# Replacements in an antibody Fv modelled against SoxR

The starting design was an antibody Fv set against the MerR-type helix-turn-helix domain of SoxR, a redox-sensitive transcriptional activator from Escherichia coli.

Target sequence: LLTPGEVAKRSGVAVSALHFYESKGLITSIRNSGNQRRYKRDVLRYVAIIKIAQRIGIPLATIGEAFGV

Starting design: VH: EVQLLESGGGLVQPGGSLRLSCAASGFTISKKNMSWVRQAPGKGLEWVSSIFRLFDEIYYADSVKGRFTISRDNSKNTLYLQMNSLRAEDTAVYYCARLPGIYGPTEAGKAVWGQGTTVTVSS VL: QAVLTQPASLSASPGASASLTCTLRSGISVDYEHIYWYQQKPGSPPQYLLRYQSDYSKQQGSGVPSRFSGSKDASANAGILLISGLQSEDEADYYCMIHHGKVTVFGGGTKLTVL

Predicted starting complex, target first:
């Protein structure tokens, strides 16, 4: 599992963006016994897609539709 | 109201083919991740295949790879399962479904199952 | 080895509690999975009950009574569906499910009898 800091570093987004994406249903975390977020490695692919879509001006709601949520 | 209705089941001989249909209403099928799940008589649920909205990625259970093809026709708002080289063990009720949790958090209020269509593979 | 293993049957009395287990095979840690639970009555499609990952990440299905809850037994590598205050309508088949990568896996199911 990856920490939010590890995902943020590898994806080039802020940790706050990860929390925001999760709140919008675009990514999913695992919560450990201390309520800390951890991510499976496949989250890196989803964050990369979200980041690209946002750079070209696609709203998060539209990105959610593209993920089929 | 969101609904799924399967059709196309029937009796077929081993080695034969069938195409199942799943008509969606209340939502646009091309905008959702969709799955087929089957249940043999007296047995449990078995996932068969999913098609993901993102990039139209498709995955199959090992038991059906190479024989079954999932697809959809957006103009008809319909999901399909083409089943070839059918075997007796493919005998089941086939459900189409929107399963929770394929991406992101898992809004169960959006989970939908059809009523199923029965496929019988028998000599 | 099956990816998810459930006992085939379980009996419990009305008003009691039932604890239904879903054991993940070696190599898949229950700590890293969201466990989905379904109820199925004869002649009907399955109905989603709830998801449990941890006390910090869980969801009750729409209209599902609070007497249905999820937990985990990490030492057994198992998800648990707890049904308290059992009622006769809780007699059904119960399935666990996970998404493991891009594939979906169901357990074999448990038939719960309320006597």
């Amino acid at each position: 599992l990856l920490t939010p800091g590890e995902v943020a570093k590898r994806s080039g987004v802020a940790v706050s963006a990860l929390h925001f994406y999760e709140s919008k249903g675009l990514i999913t975390s695992i919560r450990n016994s201390g309520n800390q977020r951890r991510y499976k490695r496949d989250v890196l692919r989803y964050v990369a897609i979200i980041k690209i879509a946002q750079r070209i001006g696609i709203p998060l709601a539209t990105i959610g539709e593209a993920f089929g949520v | 109201e969101v609904q799924l209705l399967e059709s196309g089941g029937g009796l077929v001989q081993p080695g034969g083919s069938l195409r199942l249909s799943c008509a969606a209403s209340g939502f646009t099928i091309s905008k959702k991740n969709m799955s087929w799940v089957r249940q043999a008589p007296g047995k449990g649920l078995e996932w068969v295949s999913s098609i993901f909205r993102l990039f139209d990625e498709i995955y199959y259970a090992d038991s059906v790879k190479g024989r079954f093809t999932i697809s959809r026709d957006n103009s008809k708002n319909t999901l399909y399962l083409q089943m070839n080289s059918l075997r007796a063990e493919d005998t089941a009720v086939y459900y189409c479904a929107r399963l929770p949790g394929i991406y992101g958090p898992t809004e169960a209020g959006k989970a939908v199952w059809g009523q199923g269509t029965t496929v019988t593979v028998s000599s | 080895q099956a990816v998810l293993t459930q006992p085939a049957s379980l009996s419990a009395s009305p008003g009691a509690s039932a604890s239904l287990t879903c054991t993940l095979r070696s190599g898949i840690s229950v700590d890293y999975e969201h466990i989905y639970w379904y109820q199925q009555k004869p002649g009907s499609p399955p109905q989603y009950l709830l998801r449990y990952q941890s006390d910090y990440s869980k969801q009750q299905g729409s209209g599902v009574p609070s007497r249905f809850s999820g937990s985990k037994d990490a030492s057994a590598n198992a998800g648990i569906l707890l049904i308290s205050g059992l009622q006769s309508e809780d007699e059904a088949d119960y399935y666990c499910m996970i998404h493991h990568g891009k594939v979906t896996v169901f357990g074999g199911g448990t038939k719960l009898t309320v006597l």

All structures and binding effects were computed, and none was measured. HC and LC mark the binder's heavy and light chains, and numbering runs sequentially along each chain, without an antibody scheme.

The heavy chain covered the target's C-terminal end and nearby helical residues. In CDR-H2, HC R53 and HC L54 lay against target A66 and F67, while HC E57 formed a salt bridge with target R45. From CDR-H3, HC Y103 met target Y46 and F67. The light chain followed target T28 through R31 and paired LC E33 with target K40.

## Round 1: LC S29N + LC Y32D + LC K102N

In CDR-L1, LC S29 had no consistent partner, while LC Y32 rested on target L1 and made a backbone hydrogen bond to target K40. LC K102 in CDR-L3 hydrogen-bonded to target Y46, close to the like charge of target R45.

The combination was predicted to be neutral, and the starting design remained the running best. No reliable binding geometry emerged. Any relief of charge repulsion may have been offset by lost contacts.

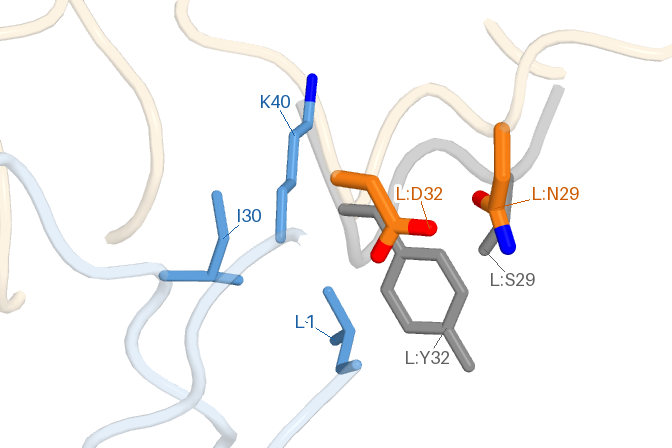
LC Y32D and LC S29N near target L1, I30 and K40, with old side chains gray, new ones orange and target residues blue. Here and below, any dashes link polar atoms that lie close in one sampled model; the text goes by what most predictions agree on, which may be fewer bonds.

## Round 2: LC Y56F + LC K102G

LC Y56 in CDR-L2 lay against target strand residues R31 and N35, and LC K102 bonded to target Y46. This pair came out behind the running best in the prediction. Its placement was uncertain, but glycine has no side chain to offer target Y46, which may have contributed.

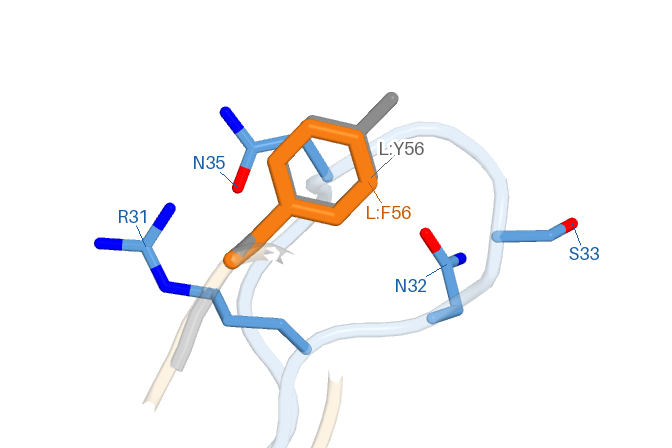
LC Y56F with target R31, N32, S33 and N35.

## Round 3: HC Y103N + LC Y32D + LC Y56F

Three tyrosines were replaced: HC Y103 on target Y46 and F67, LC Y32 by target L1 and K40, and LC Y56 on target R31 and N35. The calculation disfavored the set, and it was dropped. New contacts could not be assigned, though the loss of two aromatic rings from the interface was a plausible cost.

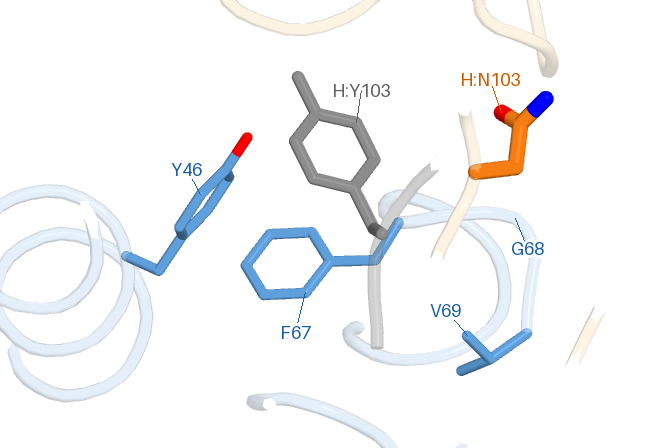
HC Y103N with target Y46, F67, G68 and V69.

## Round 4: HC Y103H + LC Y32D + LC Y56S

The same tyrosines were changed, again at target Y46 and F67, L1 and K40, and R31 and N35, respectively. This variant came out slightly ahead in the prediction and became the running best, carrying all three replacements forward.

HC H103 both touched target Y46 and hydrogen-bonded to it. LC D32 preserved the tyrosine's contacts, and LC S56 stayed against target R31 while bonding to target N35. Elsewhere, LC H34 gained contact with target I30, and HC F55 lost target I49. The added hydrogen bonds may explain the small gain, but no single replacement could be credited.

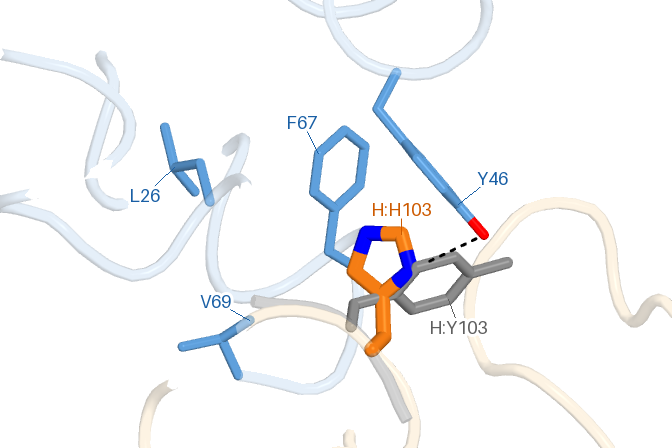
HC Y103H with target L26, Y46, F67 and V69.

## Round 5: HC H103M + LC S56T

HC H103 hydrogen-bonded to target Y46, while LC S56 bonded to target N35 and touched target R31. By the model, the variant was far less likely to bind than the running best, and it had no dependable placement. Methionine cannot reproduce histidine's hydrogen bonding, and threonine's extra methyl group might have crowded the target strand.

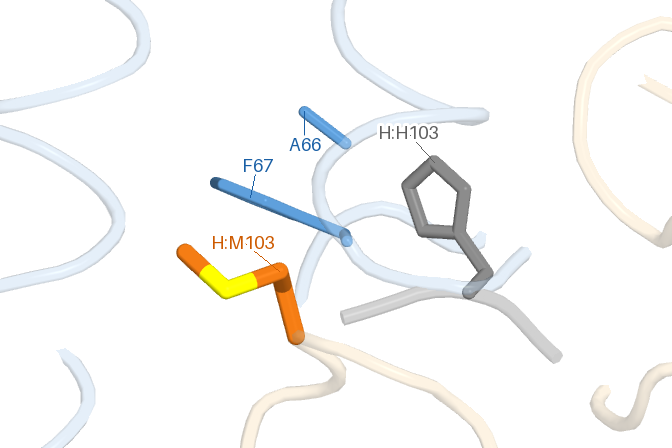
HC H103M with target A66 and F67, the old binder overlaid on the new pose.

## Round 6: HC F52N + HC H103Y + LC S57N

HC F52 in CDR-H2 had no stable target contact, HC H103 engaged target Y46, and LC S57 in CDR-L2 grazed target S29 and R31. Together the replacements were predicted to be deleterious and were not kept. The interface was unresolved, so the return to tyrosine could not be separated from possible effects on loop shape at the other sites.

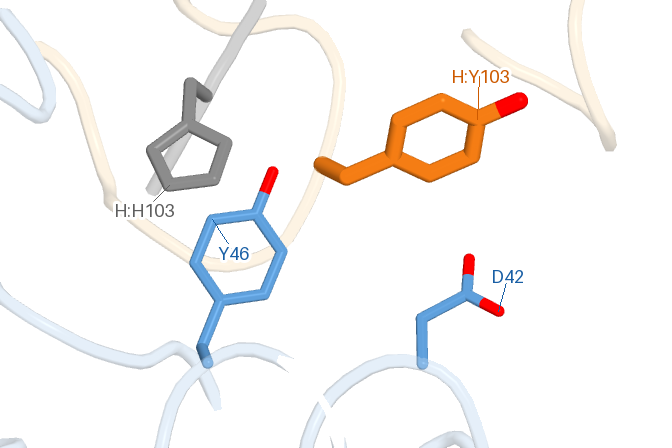
HC H103Y with target D42 and Y46, the old binder overlaid on the new pose.

## Round 7: HC K31H + HC K32V + HC L54R

In CDR-H1, HC K31 lightly touched target E65 and G68, and HC K32 brushed target G68 and V69. HC L54 lay on target A66 and F67, sharing a backbone hydrogen bond with the alanine.

The calculation strongly disfavored this set and gave no trustworthy geometry. A charged arginine on that nonpolar patch was one possible cause, though both lysines had also gone.

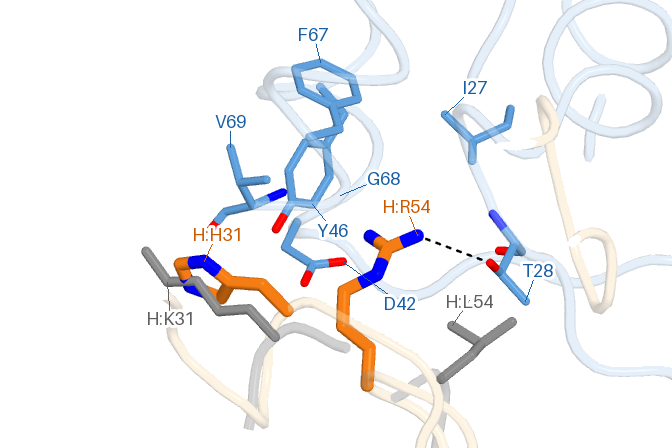
HC L54R and HC K31H with target residues including T28, Y46 and F67, the old binder overlaid on the new pose.

## Round 8: HC R53M + HC T106L + LC Q53L

HC R53 covered target A66, F67 and G68 and bonded to the backbone of target E65. HC T106 in CDR-H3 touched target V69. LC Q53 in CDR-L2 met target I30 and bonded to the backbone of target R31.

The variant fell far behind the running best in the prediction, with its contacts undetermined. All three side chains had lost their polar groups, so missing hydrogen bonds may have mattered.

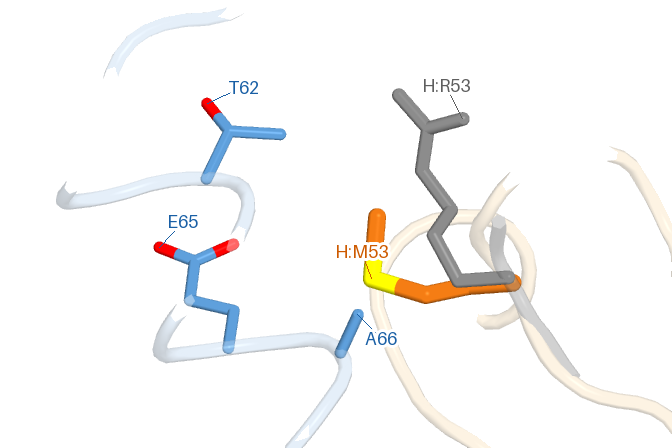
HC R53M with target T62, E65 and A66, the old binder overlaid on the new pose.

## Round 9: HC Y59W + HC H103W

HC Y59 in CDR-H2 only skimmed target R45, whereas HC H103 sat against target Y46. The two tryptophans left the design less likely to bind, by the model, and were discarded. Their bulk may have been hard to accommodate, but the modelled complex was too uncertain to show this.

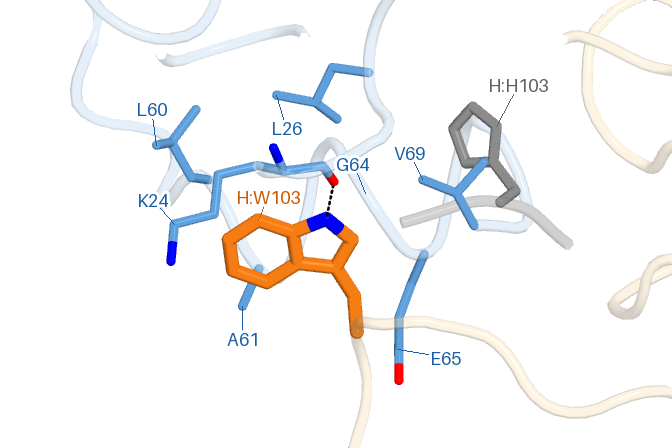
HC H103W with target residues including L26, E65 and V69, the old binder overlaid on the new pose.

## Round 10: HC R53L + HC H103V + LC S54E

HC R53 spanned target E65 to G68, HC H103 bonded to target Y46, and LC S54 in CDR-L2 grazed target R31. The predicted effect was neutral, leaving the running best unchanged.

HC L53 retained only target G68, HC V103 touched target Y46, F67 and V69, and LC E54 met target R31 and N32. HC K31 gained a salt bridge to target E65, and HC K32 a bond to the backbone of target V69. However, LC D32 lost its bond to target K40, and LC S56 lost contact with target R31. The gains and losses appeared to cancel.

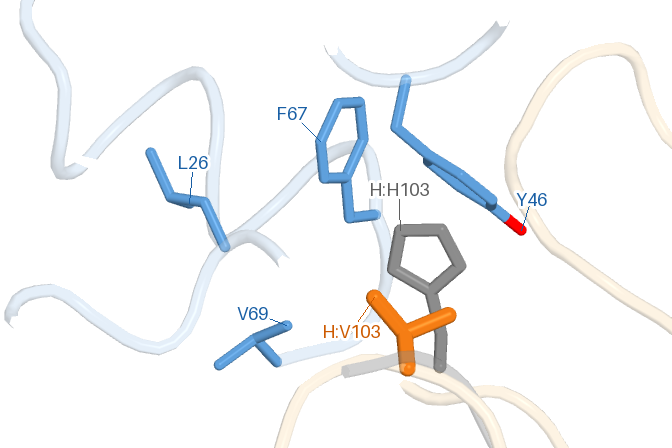
HC H103V with target L26, Y46, F67 and V69.

## Round 11: HC G104L + LC H34Y

HC G104 in CDR-H3 made marginal contact with target T28. LC H34 in CDR-L1 lay against target T28 and I30 and hydrogen-bonded to the backbone of target S29. The pair was predicted to be strongly deleterious. No clear arrangement emerged, but enlarging two residues beside the same target threonine could have caused crowding.

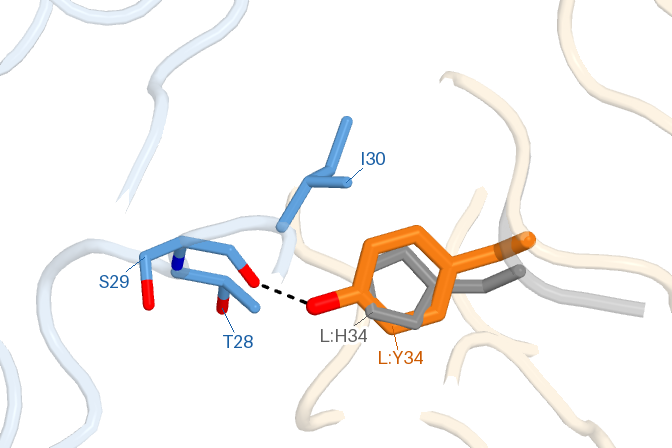
LC H34Y with target T28, S29 and I30.

## Round 12: HC G104H + LC E33L

HC G104 sat just within reach of target T28, and LC E33 formed a salt bridge with target K40. In the prediction, this design trailed the running best. Its contacts were uncertain, but leucine cannot pair with lysine's charge, a likely cost whatever the histidine did.

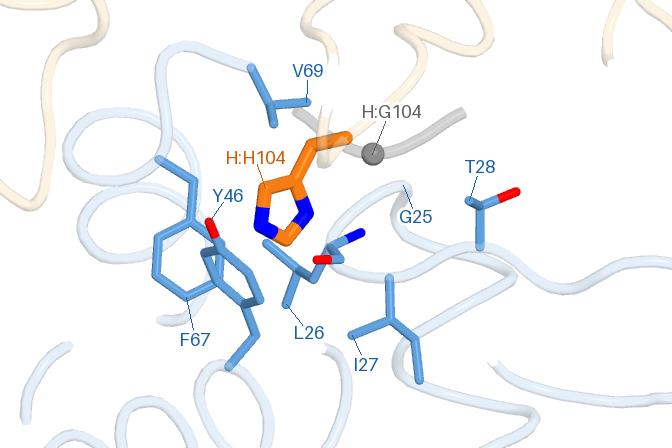
HC G104H with target G25 through T28, Y46, F67 and V69.

## Round 13: HC T106P

HC T106 rested against V69, the target's terminal residue. Proline here was heavily disfavored by the calculation, and the Fv could not be placed reliably. Proline restricts the backbone and removes an amide hydrogen, so it may have distorted CDR-H3 beyond this one contact.

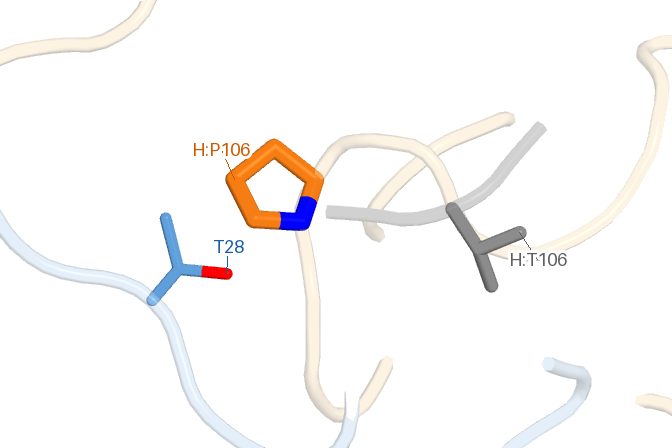
HC T106P with target T28, the old binder overlaid on the new pose.

## Round 14: LC H34Y

LC H34, which touched target T28 and I30 and bonded to the backbone of target S29, was now replaced alone. The design became far less likely to bind, by the model, and lacked a well-defined interface. The longer tyrosine probably could not make the same bond in the same space. This replacement could account for round 11, leaving the effect of HC G104L unknown.

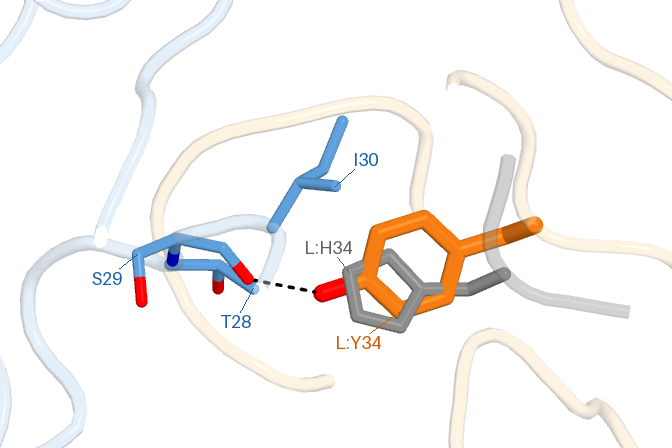
LC H34Y beside target T28, S29 and I30.

## Round 15: HC R53H + HC H103N + LC H34Y

HC R53 contacted target E65 through G68, HC H103 met target Y46, and LC H34 lay along target T28 through I30. The trio came out far behind in the prediction, without interpretable contacts. Since LC H34Y had fared similarly alone, little could be inferred about the HC replacements except that they did not rescue it.

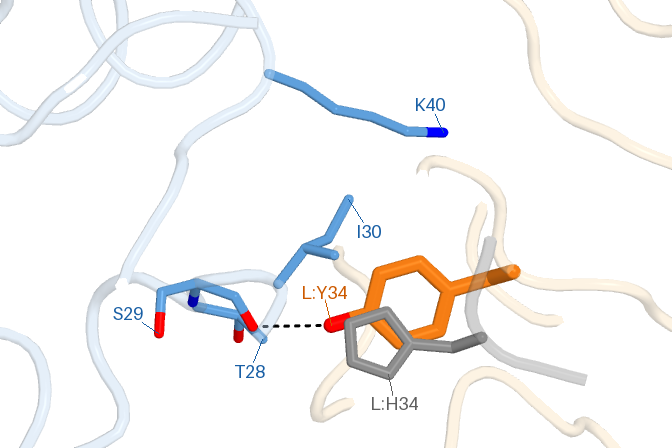
LC H34Y with target T28, S29, I30 and K40.

## Round 16: HC R53V

HC R53 lay across target A66, F67 and G68, where a helix ended, and bonded to the backbone of target E65. Valine was strongly favored by the calculation and joined the running best.

HC V53 kept contact with target A66 and G68 but gave up the hydrogen bond. Its neighbors gained contacts: HC L54 reached target Y46, and HC F55 recovered target I49. A compact, beta-branched residue may have let CDR-H2 settle closer to the nonpolar helical surface. The larger methionine, leucine and histidine had appeared only in combinations, so their individual effects remained unknown.

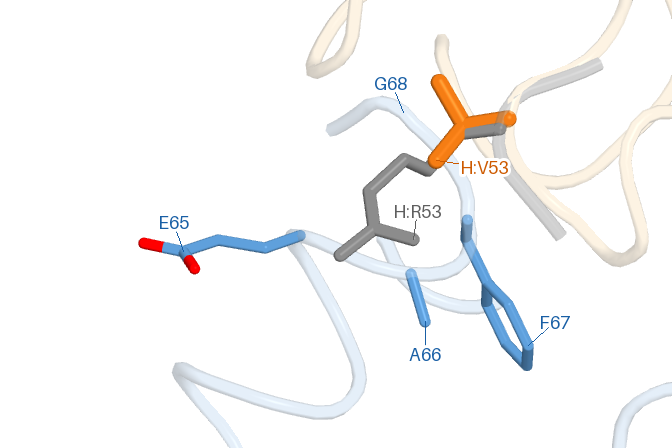
HC R53V with target E65, A66, F67 and G68.

## Round 17: HC G104N + HC P105A

In CDR-H3, HC G104 brushed target T28, and HC P105 lay against target L26 and V69. The pair was predicted to be beneficial, and both replacements entered the running best.

HC N104 touched target G25, hydrogen-bonded to its backbone and also bonded to target T28. HC A105 traded the proline's contacts for a backbone hydrogen bond to target T28. Asparagine's amide and the backbone NH freed by removing proline plausibly suited the polar groups of this target loop, although neither replacement was tested alone.

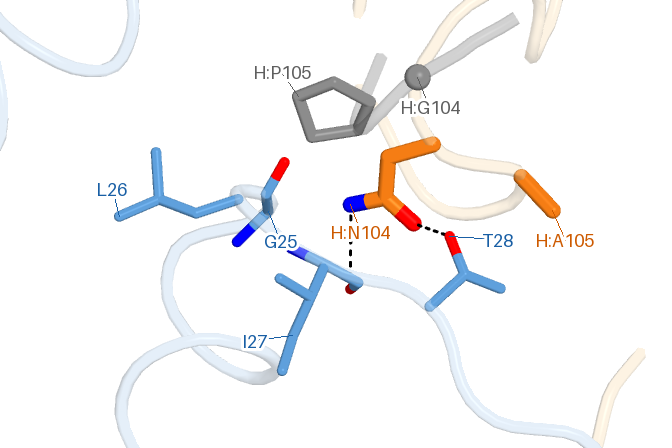
HC G104N and HC P105A with target G25, L26, I27 and T28, the old binder overlaid on the new pose.

## The resulting design

The overall best carried HC R53V + HC Y103H + HC G104N + HC P105A + LC Y32D + LC Y56S. It came out far ahead of the start in the prediction, with moderate confidence in its modelled interface.

Final sequence: VH: EVQLLESGGGLVQPGGSLRLSCAASGFTISKKNMSWVRQAPGKGLEWVSSIFVLFDEIYYADSVKGRFTISRDNSKNTLYLQMNSLRAEDTAVYYCARLPGIHNATEAGKAVWGQGTTVTVSS VL: QAVLTQPASLSASPGASASLTCTLRSGISVDDEHIYWYQQKPGSPPQYLLRYQSDSSKQQGSGVPSRFSGSKDASANAGILLISGLQSEDEADYYCMIHHGKVTVFGGGTKLTVL

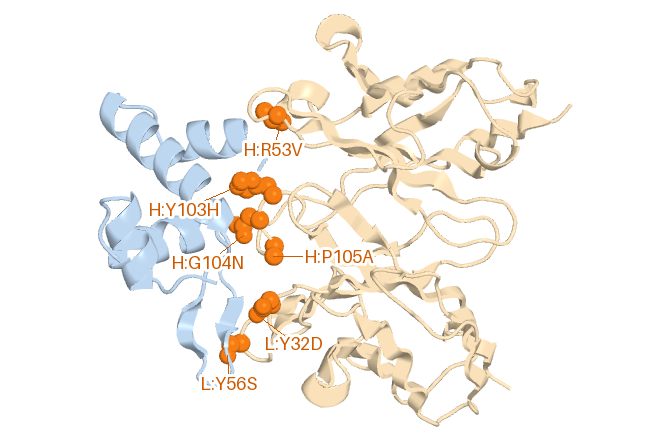
The whole final complex, with the target pale blue, the binder pale orange and side chains that differ from the start as orange spheres.

## What this target wanted from a binder

The predictions favored a nonpolar CDR-H2 against target Y46, I49, A66 and F67, with compact HC V53 beside the larger HC L54 and HC F55. Along target G25 to R31, they favored modestly sized hydrogen-bonding groups, supplied by HC N104, the backbone of HC A105, LC H34 and LC Q53. HC H103 linked these surfaces, finally touching target Y46, F67 and V69 while bonding to the backbone of target L26. The favored design also kept acidic HC E57 and LC E33 opposite target R45 and K40, and small, polar LC S56 at target N35.

The clearest things to avoid, each predicted to be strongly deleterious alone, were tyrosine at LC 34 and proline at HC 106. Arginine at HC 54, methionine or tryptophan at HC 103, and leucine at LC 33 or LC 53 were disfavored only within combinations, so those warnings were less certain.